Mutants of a minibinder against YcgR

The target was the c-di-GMP-binding flagellar brake protein YcgR from Proteiniborus.

Target sequence: MVIDSLHINVGDKIQISRIENSKINHSSQVLDILNEKEYVIAGPIRRSTIVHISINSIIEITYYKENKGKFVFKAIVTEKIEKGIYKLVIKRIGDIKRIQDRNYFRLELSLKVVKRFETKENGVNTILVETCKTKDISGGGVRLFSNYKHELHDKLFLTIYIDNKELDFLGEVVRVIDSSGNEYKYEIGVKFADVISTEREIIIKYIFEQQRELRKKGLI

Starting binder sequence: MDTEELIEVIAKTMEEEDVQMFMVGPDRVKLLAKSGKVFKYPIKPSQRERLYKELTKYFKELQEQ

The two are predicted to dock like this:
């Protein structure tokens, strides 16, 4: 059986855009799945008018999987059926890619983090390991308190502790500012690597659970 | 000082001084405590990999407490 946690399913709502006019999206829905790469979708209609898409044209399909994020793939239109319900038969070309969702919910939360960073100090390989705490966290990244002055684009290996779990992330420094506190000198913005991972799913779920608990206690 | 002795001494310092950061360089391990104290331990190049591995393991264990 094919694992379909990341693939489209019958009934899924999708967005269609033409490669030549990628700014315009049309809503549609998956009507049938013929095989791993071939699908039947509802032909787009706008204000009761058929939106014509040519056979052999390349389109981009965007869809959302609950708790997994937003995904995109390219497809070629292989058949157009205008009798009865307007339908398109499409064939996926290339890989399904995850779109970075910059609107991840972000929660102010102090979590323990062990940060590892490999660099050269005076031309010699040096490995830094630091215990840090988060200022906030989202599915897309964290802000860390740190006493090491990182530079933009530094690659970090982060172990984030959530309850009794260790979650590992690869990240990139995207912001460094001075901290106003006494314990740490810097606040470091870190973007997680844009890959599909179970760690990202776990952290997103944890963040929502923590938000619910804080609301129940009247603390946010 | 041999590698076993270094691990024991550095690990003890990590706990007792509430160390927040350590660095494994070519000829020393440096520790930074939350107090601002700095500890330095000379090492041989041949000891670097084992010290990094064992100290990182211990450092993570301290975070789980």
């Amino acid at each position: 059986m094919v694992i379909d946690s990341l693939h489209i399913n019958v009934g899924d709502k999708i967005q269609i855009s033409r490669i030549e006019n990628s700014k315009i999206n049309h809503s549609s829905q998956v009507l049938d799945i013929l095989n791993e790469k071939e699908y039947v979708i509802a032909g787009p209609i706008r204000r009761s008018t058929i939106v014509h898409i040519s056979i052999n044209s390349i389109i981009e399909i965007t869809y959302y999987k609950e708790n997994k994020g937003k995904f995109v793939f390219k497809a070629i239109v292989t058949e157009k059926i205008e009798k009865g319900i307007y339908k398109l038969v499409i064939k996926r070309i290339g890989d399904i890619k995850r779109i970075q969702d910059r609107n991840y919910f972000r929660l102010e939360l102090s979590l323990k983090v062990v940060k590892r960073f490999e660099t050269k100090e005076n031309g010699v390989n040096t490995i830094l390991v630091e215990t840090c705490k988060t200022k906030d966290i989202s599915g897309g990244g964290v802000r860390l308190f740190s006493n090491y002055k990182h530079e933009l684009h530094d690659k970090l290996f982060l172990t984030i502790y959530i309850d009794n779990k260790e979650l590992d992330f690869l990240g990139e420094v995207v912001r460094v500012i001075d901290s106003s506190g006494n314990e740490y000198k810097y606040e470091i913005g870190v973007k997680f690597a844009d890959v599909i991972s179970t760690e990202r799913e776990i952290i997103i779920k944890y963040i929502f659970e923590q938000q619910r608990e804080l609301r129940k206690k009247g603390l946010i | 000082m041999d590698t076993e002795e270094l691990i024991e001494v550095i690990a003890k310092t990590m706990e007792e001084e509430d160390v927040q950061m350590f660095m494994v360089g070519p000829d020393r391990v440096k520790l930074l405590a939350k107090s601002g104290k700095v500890f330095k331990y000379p090492i041989k190049p041949s000891q670097r990999e084992r010290l990094y591995k064992e100290l990182t393991k211990y450092f993570k264990e301290l975070q789980e407490q």

All structures and outcomes described here are computed predictions that have not been checked by experiment.

1. Introduced into the starting binder, F22I gave a much lower predicted affinity. F22, in the binder's first strand, had made a backbone hydrogen bond with target V129 and rested its ring on that residue. The mutant could not be placed reliably, which suggested that a branched aliphatic side chain was a poor substitute for the ring.

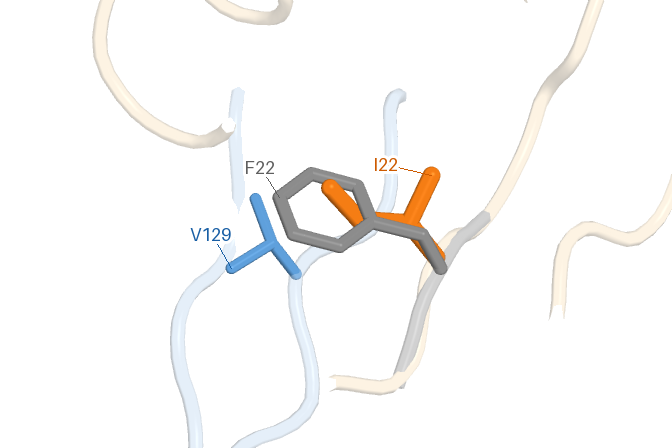
F22I overlaid on the earlier pose beside target V129, with the old side chain gray, the new one orange and the target blue. These views use one predicted model apiece and draw its polar contacts as dashes; the text goes by what most predictions agree on, which may be fewer bonds.

2. The thing to know about P26W is that it greatly weakened the modelled interaction. P26 had touched target V124 from the loop after the binder's first strand. With tryptophan no convincing complex emerged, perhaps because the loop needed proline's compact, constrained ring.

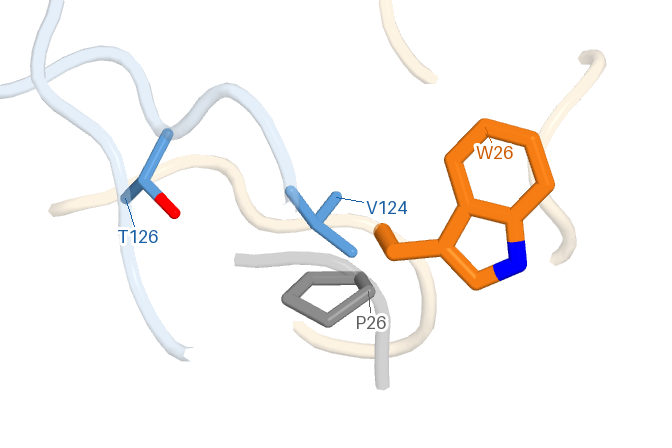
P26W with target V124 and T126.

3. Relative to the current lead, still the starting binder, Q20E/Y52K/E64G seemed to strongly disfavor complex formation in the model. Binder Q20 had hydrogen-bonded to target T131 and N147, while Y52 and E64, in the binder's second helix, had lain against target I127 and Y161. The mutant's position was uncertain, and no single mutation could be blamed.

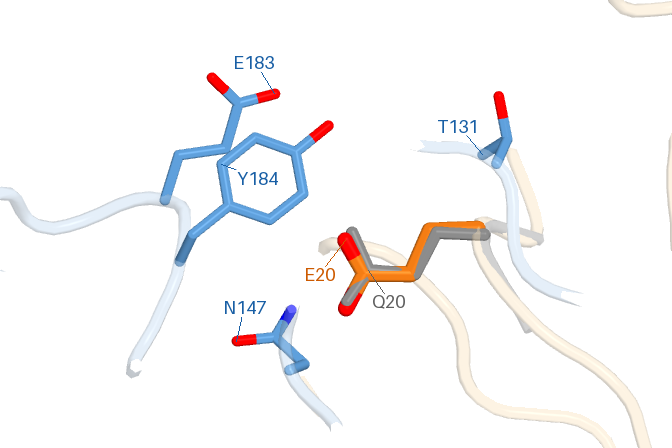
Q20E overlaid on the earlier pose, with target T131, N147, E183 and Y184.

4. Compared with the current lead, M21F/F59V made for a far poorer predicted binder. The binder's M21 had nestled among target L128, E130, N147 and Y148, and its helical F59 had covered target V129, E130 and T131. Stiffening one side chain while shrinking the other left no dependable binding mode.

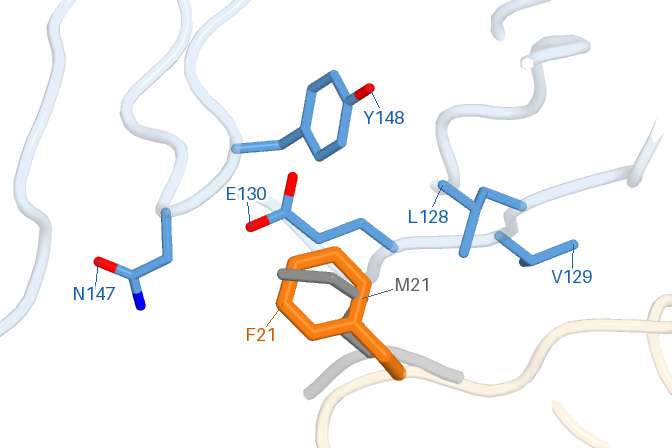
M21F with target L128, V129, E130, N147 and Y148.

5. The M21F mutant's predicted engagement with the target faded sharply. Even with binder F59 intact, the complex was poorly defined, so this mutation was damaging by itself. Flexible methionine probably fitted between target L128 and Y148 in a way that a rigid ring could not.

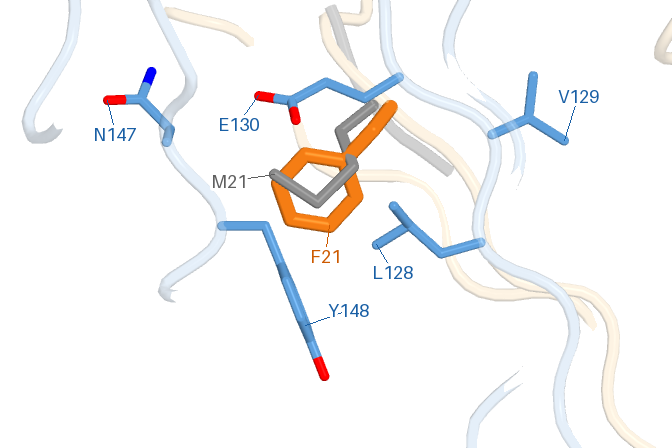
The single mutation M21F amid target L128, E130, N147 and Y148.

6. Once introduced, P26L/K60Y/Q63Y compromised the computed affinity. On the binder helix, K60 had touched target V114, while Q63 had made a backbone hydrogen bond with target K112 and contacted V114, T131 and Y161. Removing the lysine's charge near target R116 might have helped, but the mutant had no trustworthy placement to show what each change did.

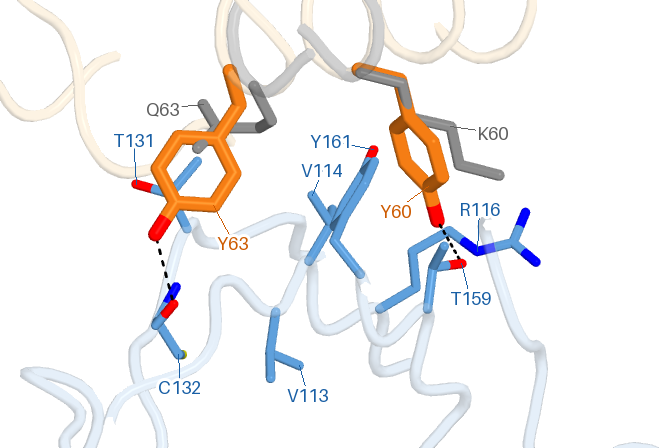
Q63Y and K60Y with target V114, R116, T131, T159 and Y161.

7. The point about P26V/F59W is that it severely weakened the predicted interaction. No clear docking arrangement survived. Tryptophan may have been too large for the patch around target V129 and T131, or valine may have altered the binder loop beside target V124.

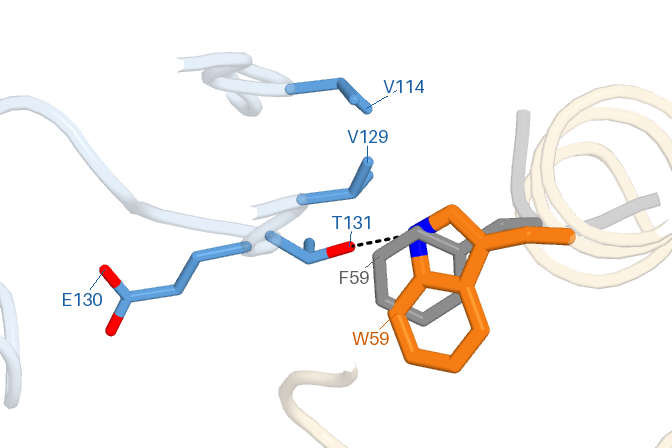
F59W with target V114, V129, E130 and T131.

8. Against the current lead, F22V/G25H/P26V appeared to disfavor the modelled complex. It replaced the binder's ring on target V129, its proline on target V124, and a glycine that had only grazed target N125 and T126. Without a reliable structure, contacts could not explain why it suffered less than F22I alone.

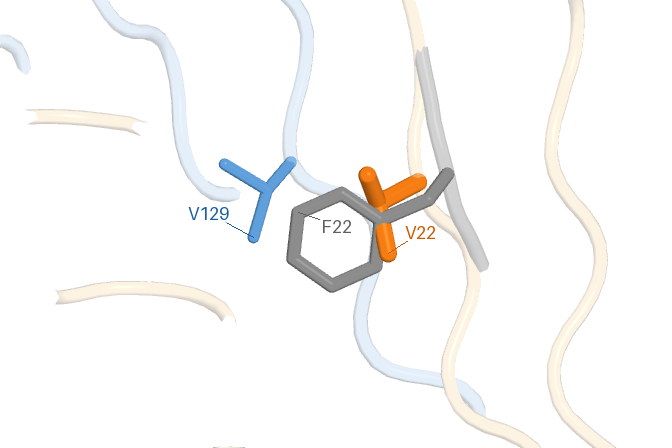
F22V beside target V129.

9. Relative to the current lead, M23H/G25H/Q65D made a roughly equivalent predicted binder and was not kept. Binder H23 retained the methionine's contact with target L128 but gave up T126, which binder H25 picked up. The binder's terminal residue still only brushed target K112, and its K60 gained a hydrogen bond to target T159. The packing seemed mostly to have been redistributed.

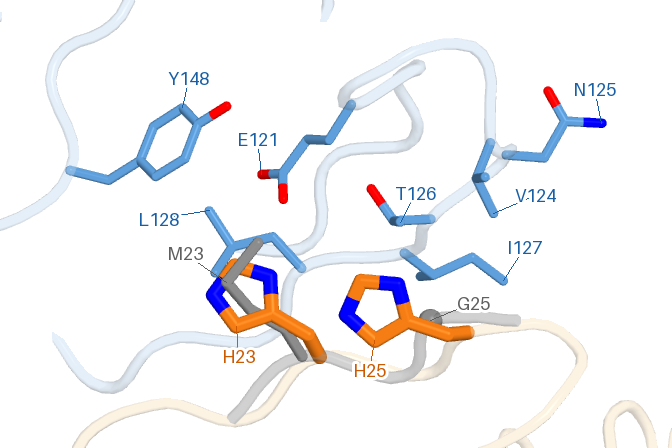
M23H and G25H with target E121, N125, T126 and L128.

10. The E64A mutant's predicted engagement intensified, and it became the current lead. Binder E64 had leaned on target Y161 while holding a negative charge close to target E166. Alanine kept the Y161 contact and presumably relieved that repulsion. Elsewhere, binder Q20 gained a hydrogen bond to target E130.

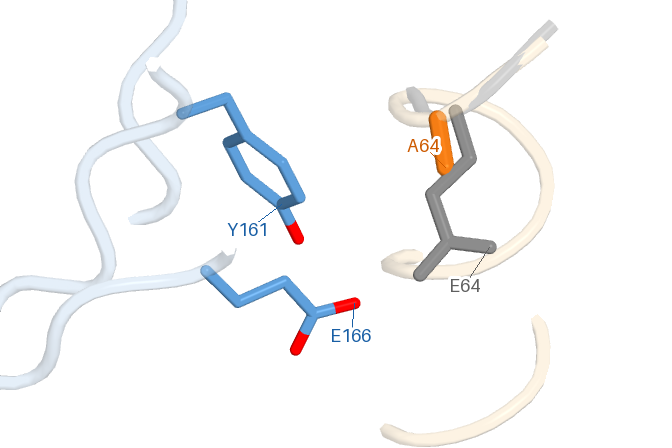
E64A with target Y161 and E166.

11. Added to this lead, P26Q/F59D gave a greatly reduced computed affinity, with no credible placement on the target. Aspartate put a charge where the binder's phenyl ring had covered target V129 and its neighbors, probably a costly exchange, although the loop proline was lost at the same time.

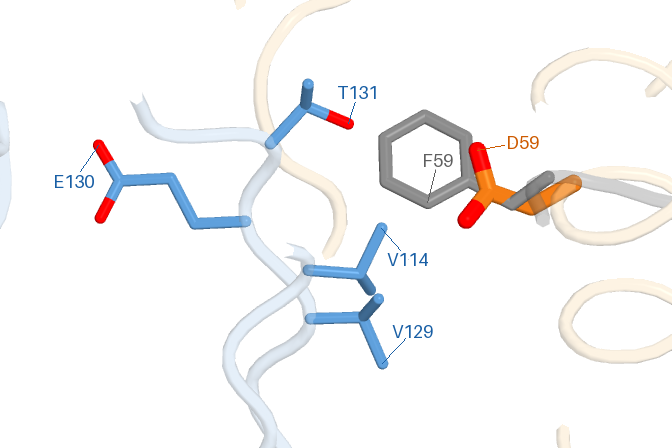
F59D with target V114, V129, E130 and T131.

12. The thing to know about R48K/Q63R is that it left the predicted interaction about the same, so it was not carried forward. Binder K48 preserved the hydrogen bond to the backbone of target N125. Binder R63 kept only the packing against target T131, and binder Q20 lost its hydrogen bonds to target E130 and N147. A new contact between binder Y52 and target V129 may have partly compensated.

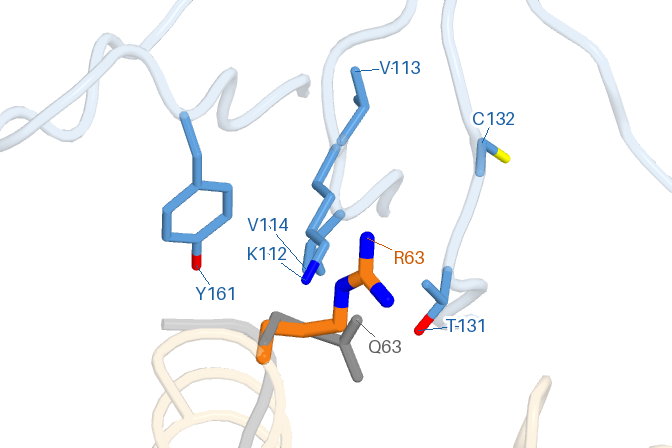
Q63R with target K112, V114, T131 and Y161.

13. Relative to the current lead, Y52A/K60R seemed to strongly favor complex formation in the model, and both mutations were carried forward. Binder K60 had sat near the like-charged target R116. Arginine instead formed salt bridges with target E166 and D168, a hydrogen bond to T159 and a backbone hydrogen bond with Y161. Binder A52 still touched target I127, and its smaller size may have let the helix settle better. The binder's F59 also reached target V114, while its P26 packed against target E121 and its R28 formed a salt bridge there. Neither mutation was tested alone.

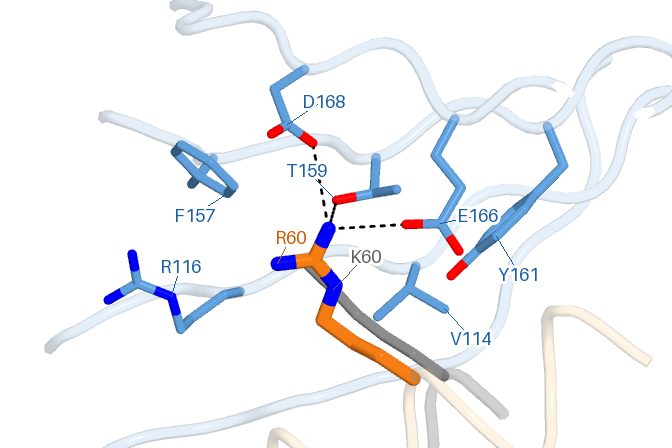
K60R with target R116, T159, Y161, E166 and D168.

14. Compared with that lead, M23K/L32K/R60K made a better predicted binder, which took over as the current lead. Binder K23 traded methionine's contact with target L128 for packing on T126 and a salt bridge to E121, which binder R28 relinquished. K32, in the binder's second strand, came near target K185, hardly an obvious benefit. Back as lysine, binder residue 60 kept its hydrogen bonds with target T159 and Y161 but lost the salt bridges. Those bridges thus looked dispensable, and the new pairing with target E121 was a plausible but unproven source of the gain.

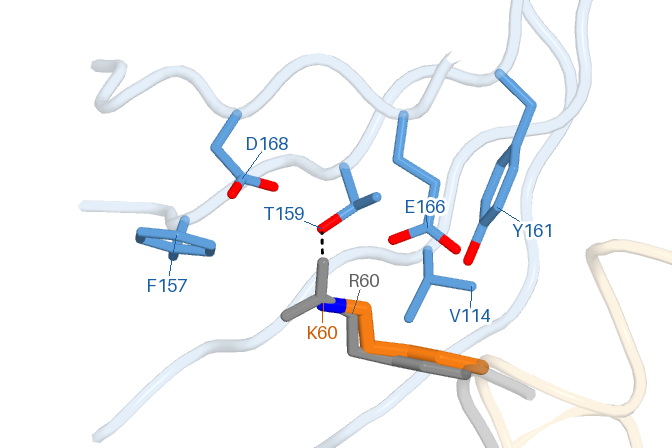
R60K with target V114, T159, Y161, E166 and D168.

15. The M21F/F22I/K60I mutant's modelled engagement fell steeply. Binder F21 touched target L128 and E130 but lost N147. Binder I22 kept the backbone bond to target V129 without packing on it, and binder I60, lacking an amine, lost the side-chain hydrogen bond to target T159. The result agreed with the earlier losses from M21F and F22I individually.

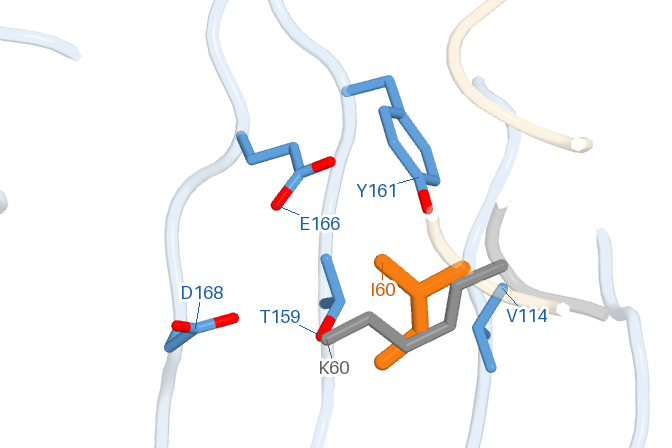
K60I with target V114, T159 and Y161.

16. Introduced into the current lead, K32L/R48E/F59K badly compromised the predicted affinity, and the binder's position became uncertain. Any relief from removing the charge near target K185 was apparently outweighed. Binder R48 had rested on target V124, and lysine seemed ill suited to replace the binder's F59 across target V114 and V129, though the effects could not be separated.

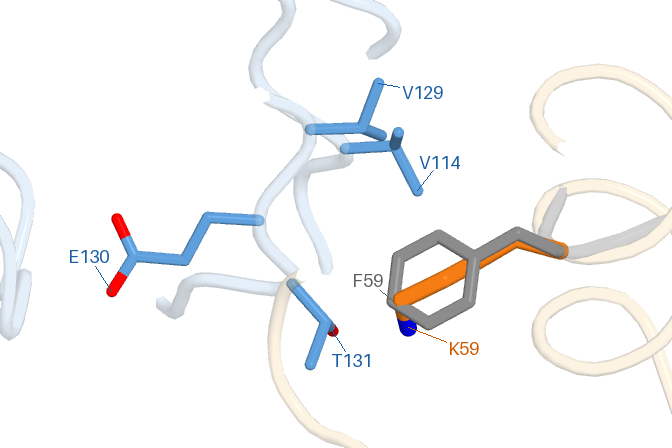
F59K overlaid on the earlier pose, with target V114, V129, E130 and T131.

17. What mattered about F22N/P26Y was that it greatly weakened the computed interaction. The binder adopted a different orientation in which neither new residue held a steady target contact. Losing both the ring on target V129 and the proline against target E121 and V124 probably undid the strand pairing.

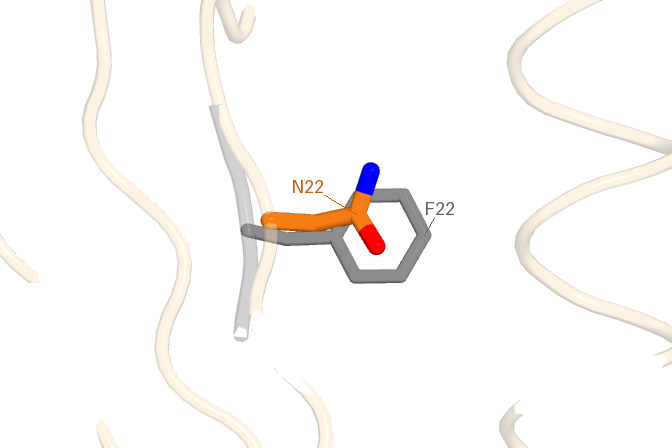
F22N with the earlier binder overlaid on the mutant's pose and no target residue near enough to draw.

18. Relative to the current lead, F22I/K60I/A64E seemed to disfavor the predicted complex. Binder I22 kept both backbone bonding and packing with target V129 this time, but binder I60 lost the hydrogen bonds to target T159 and Y161 and scarcely reached the surface. Binder E64 again placed a negative charge beside target E166, restoring the likely repulsion.

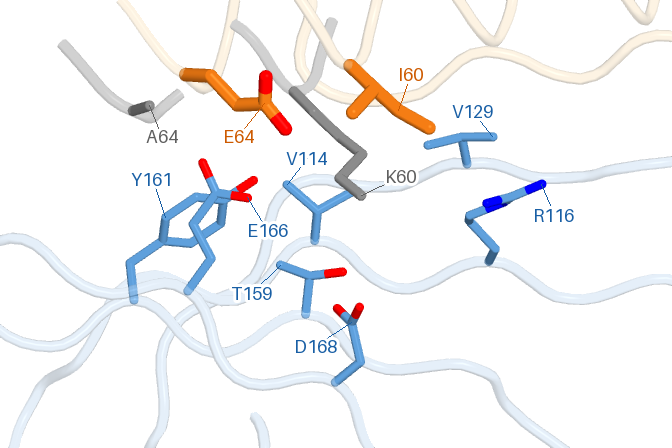
K60I and A64E with target V114, T159, Y161 and E166.

The best design overall was mutant 14, which carried M23K/L32K/Y52A/E64A relative to the start and was predicted to bind far better, with a confidently modelled interface.

Final binder sequence: MDTEELIEVIAKTMEEEDVQMFKVGPDRVKLKAKSGKVFKYPIKPSQRERLAKELTKYFKELQAQ

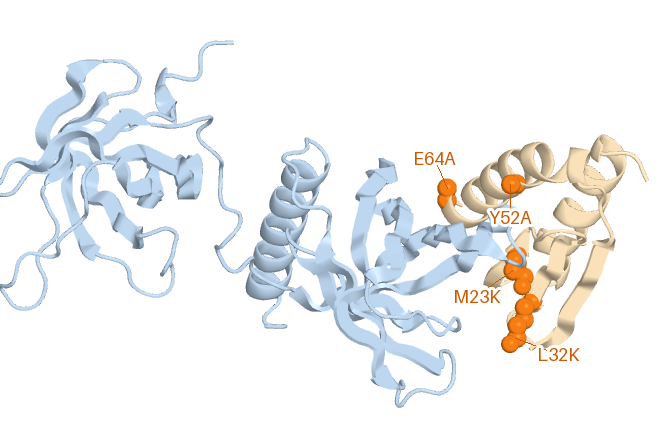
The final complex, with the target pale blue, the binder pale orange and side chains differing from the start as orange spheres.

The predictions favored a binder strand whose Q20, F22 and V24 paired backbone to backbone with target T131, V129 and I127. Along that strand and the following loop, single mutants supported flexible methionine at 21, phenylalanine at 22 and proline at 26. On the binder helix, the favored designs had F59 across target V114 and V129, Q63 beside target K112 and T131, lysine or arginine at 60 bonding to target T159, and alanine at 64 against target Y161. Alanine at binder position 52 and a lysine at 23 facing target E121 also accompanied gains, though only in combinations.

The predictions argued against an acidic side chain near target E166, a rigid ring at binder position 21, and replacing the binder's F22 or P26. Every mutant lacking F59 also fared much worse, although each carried other mutations as well.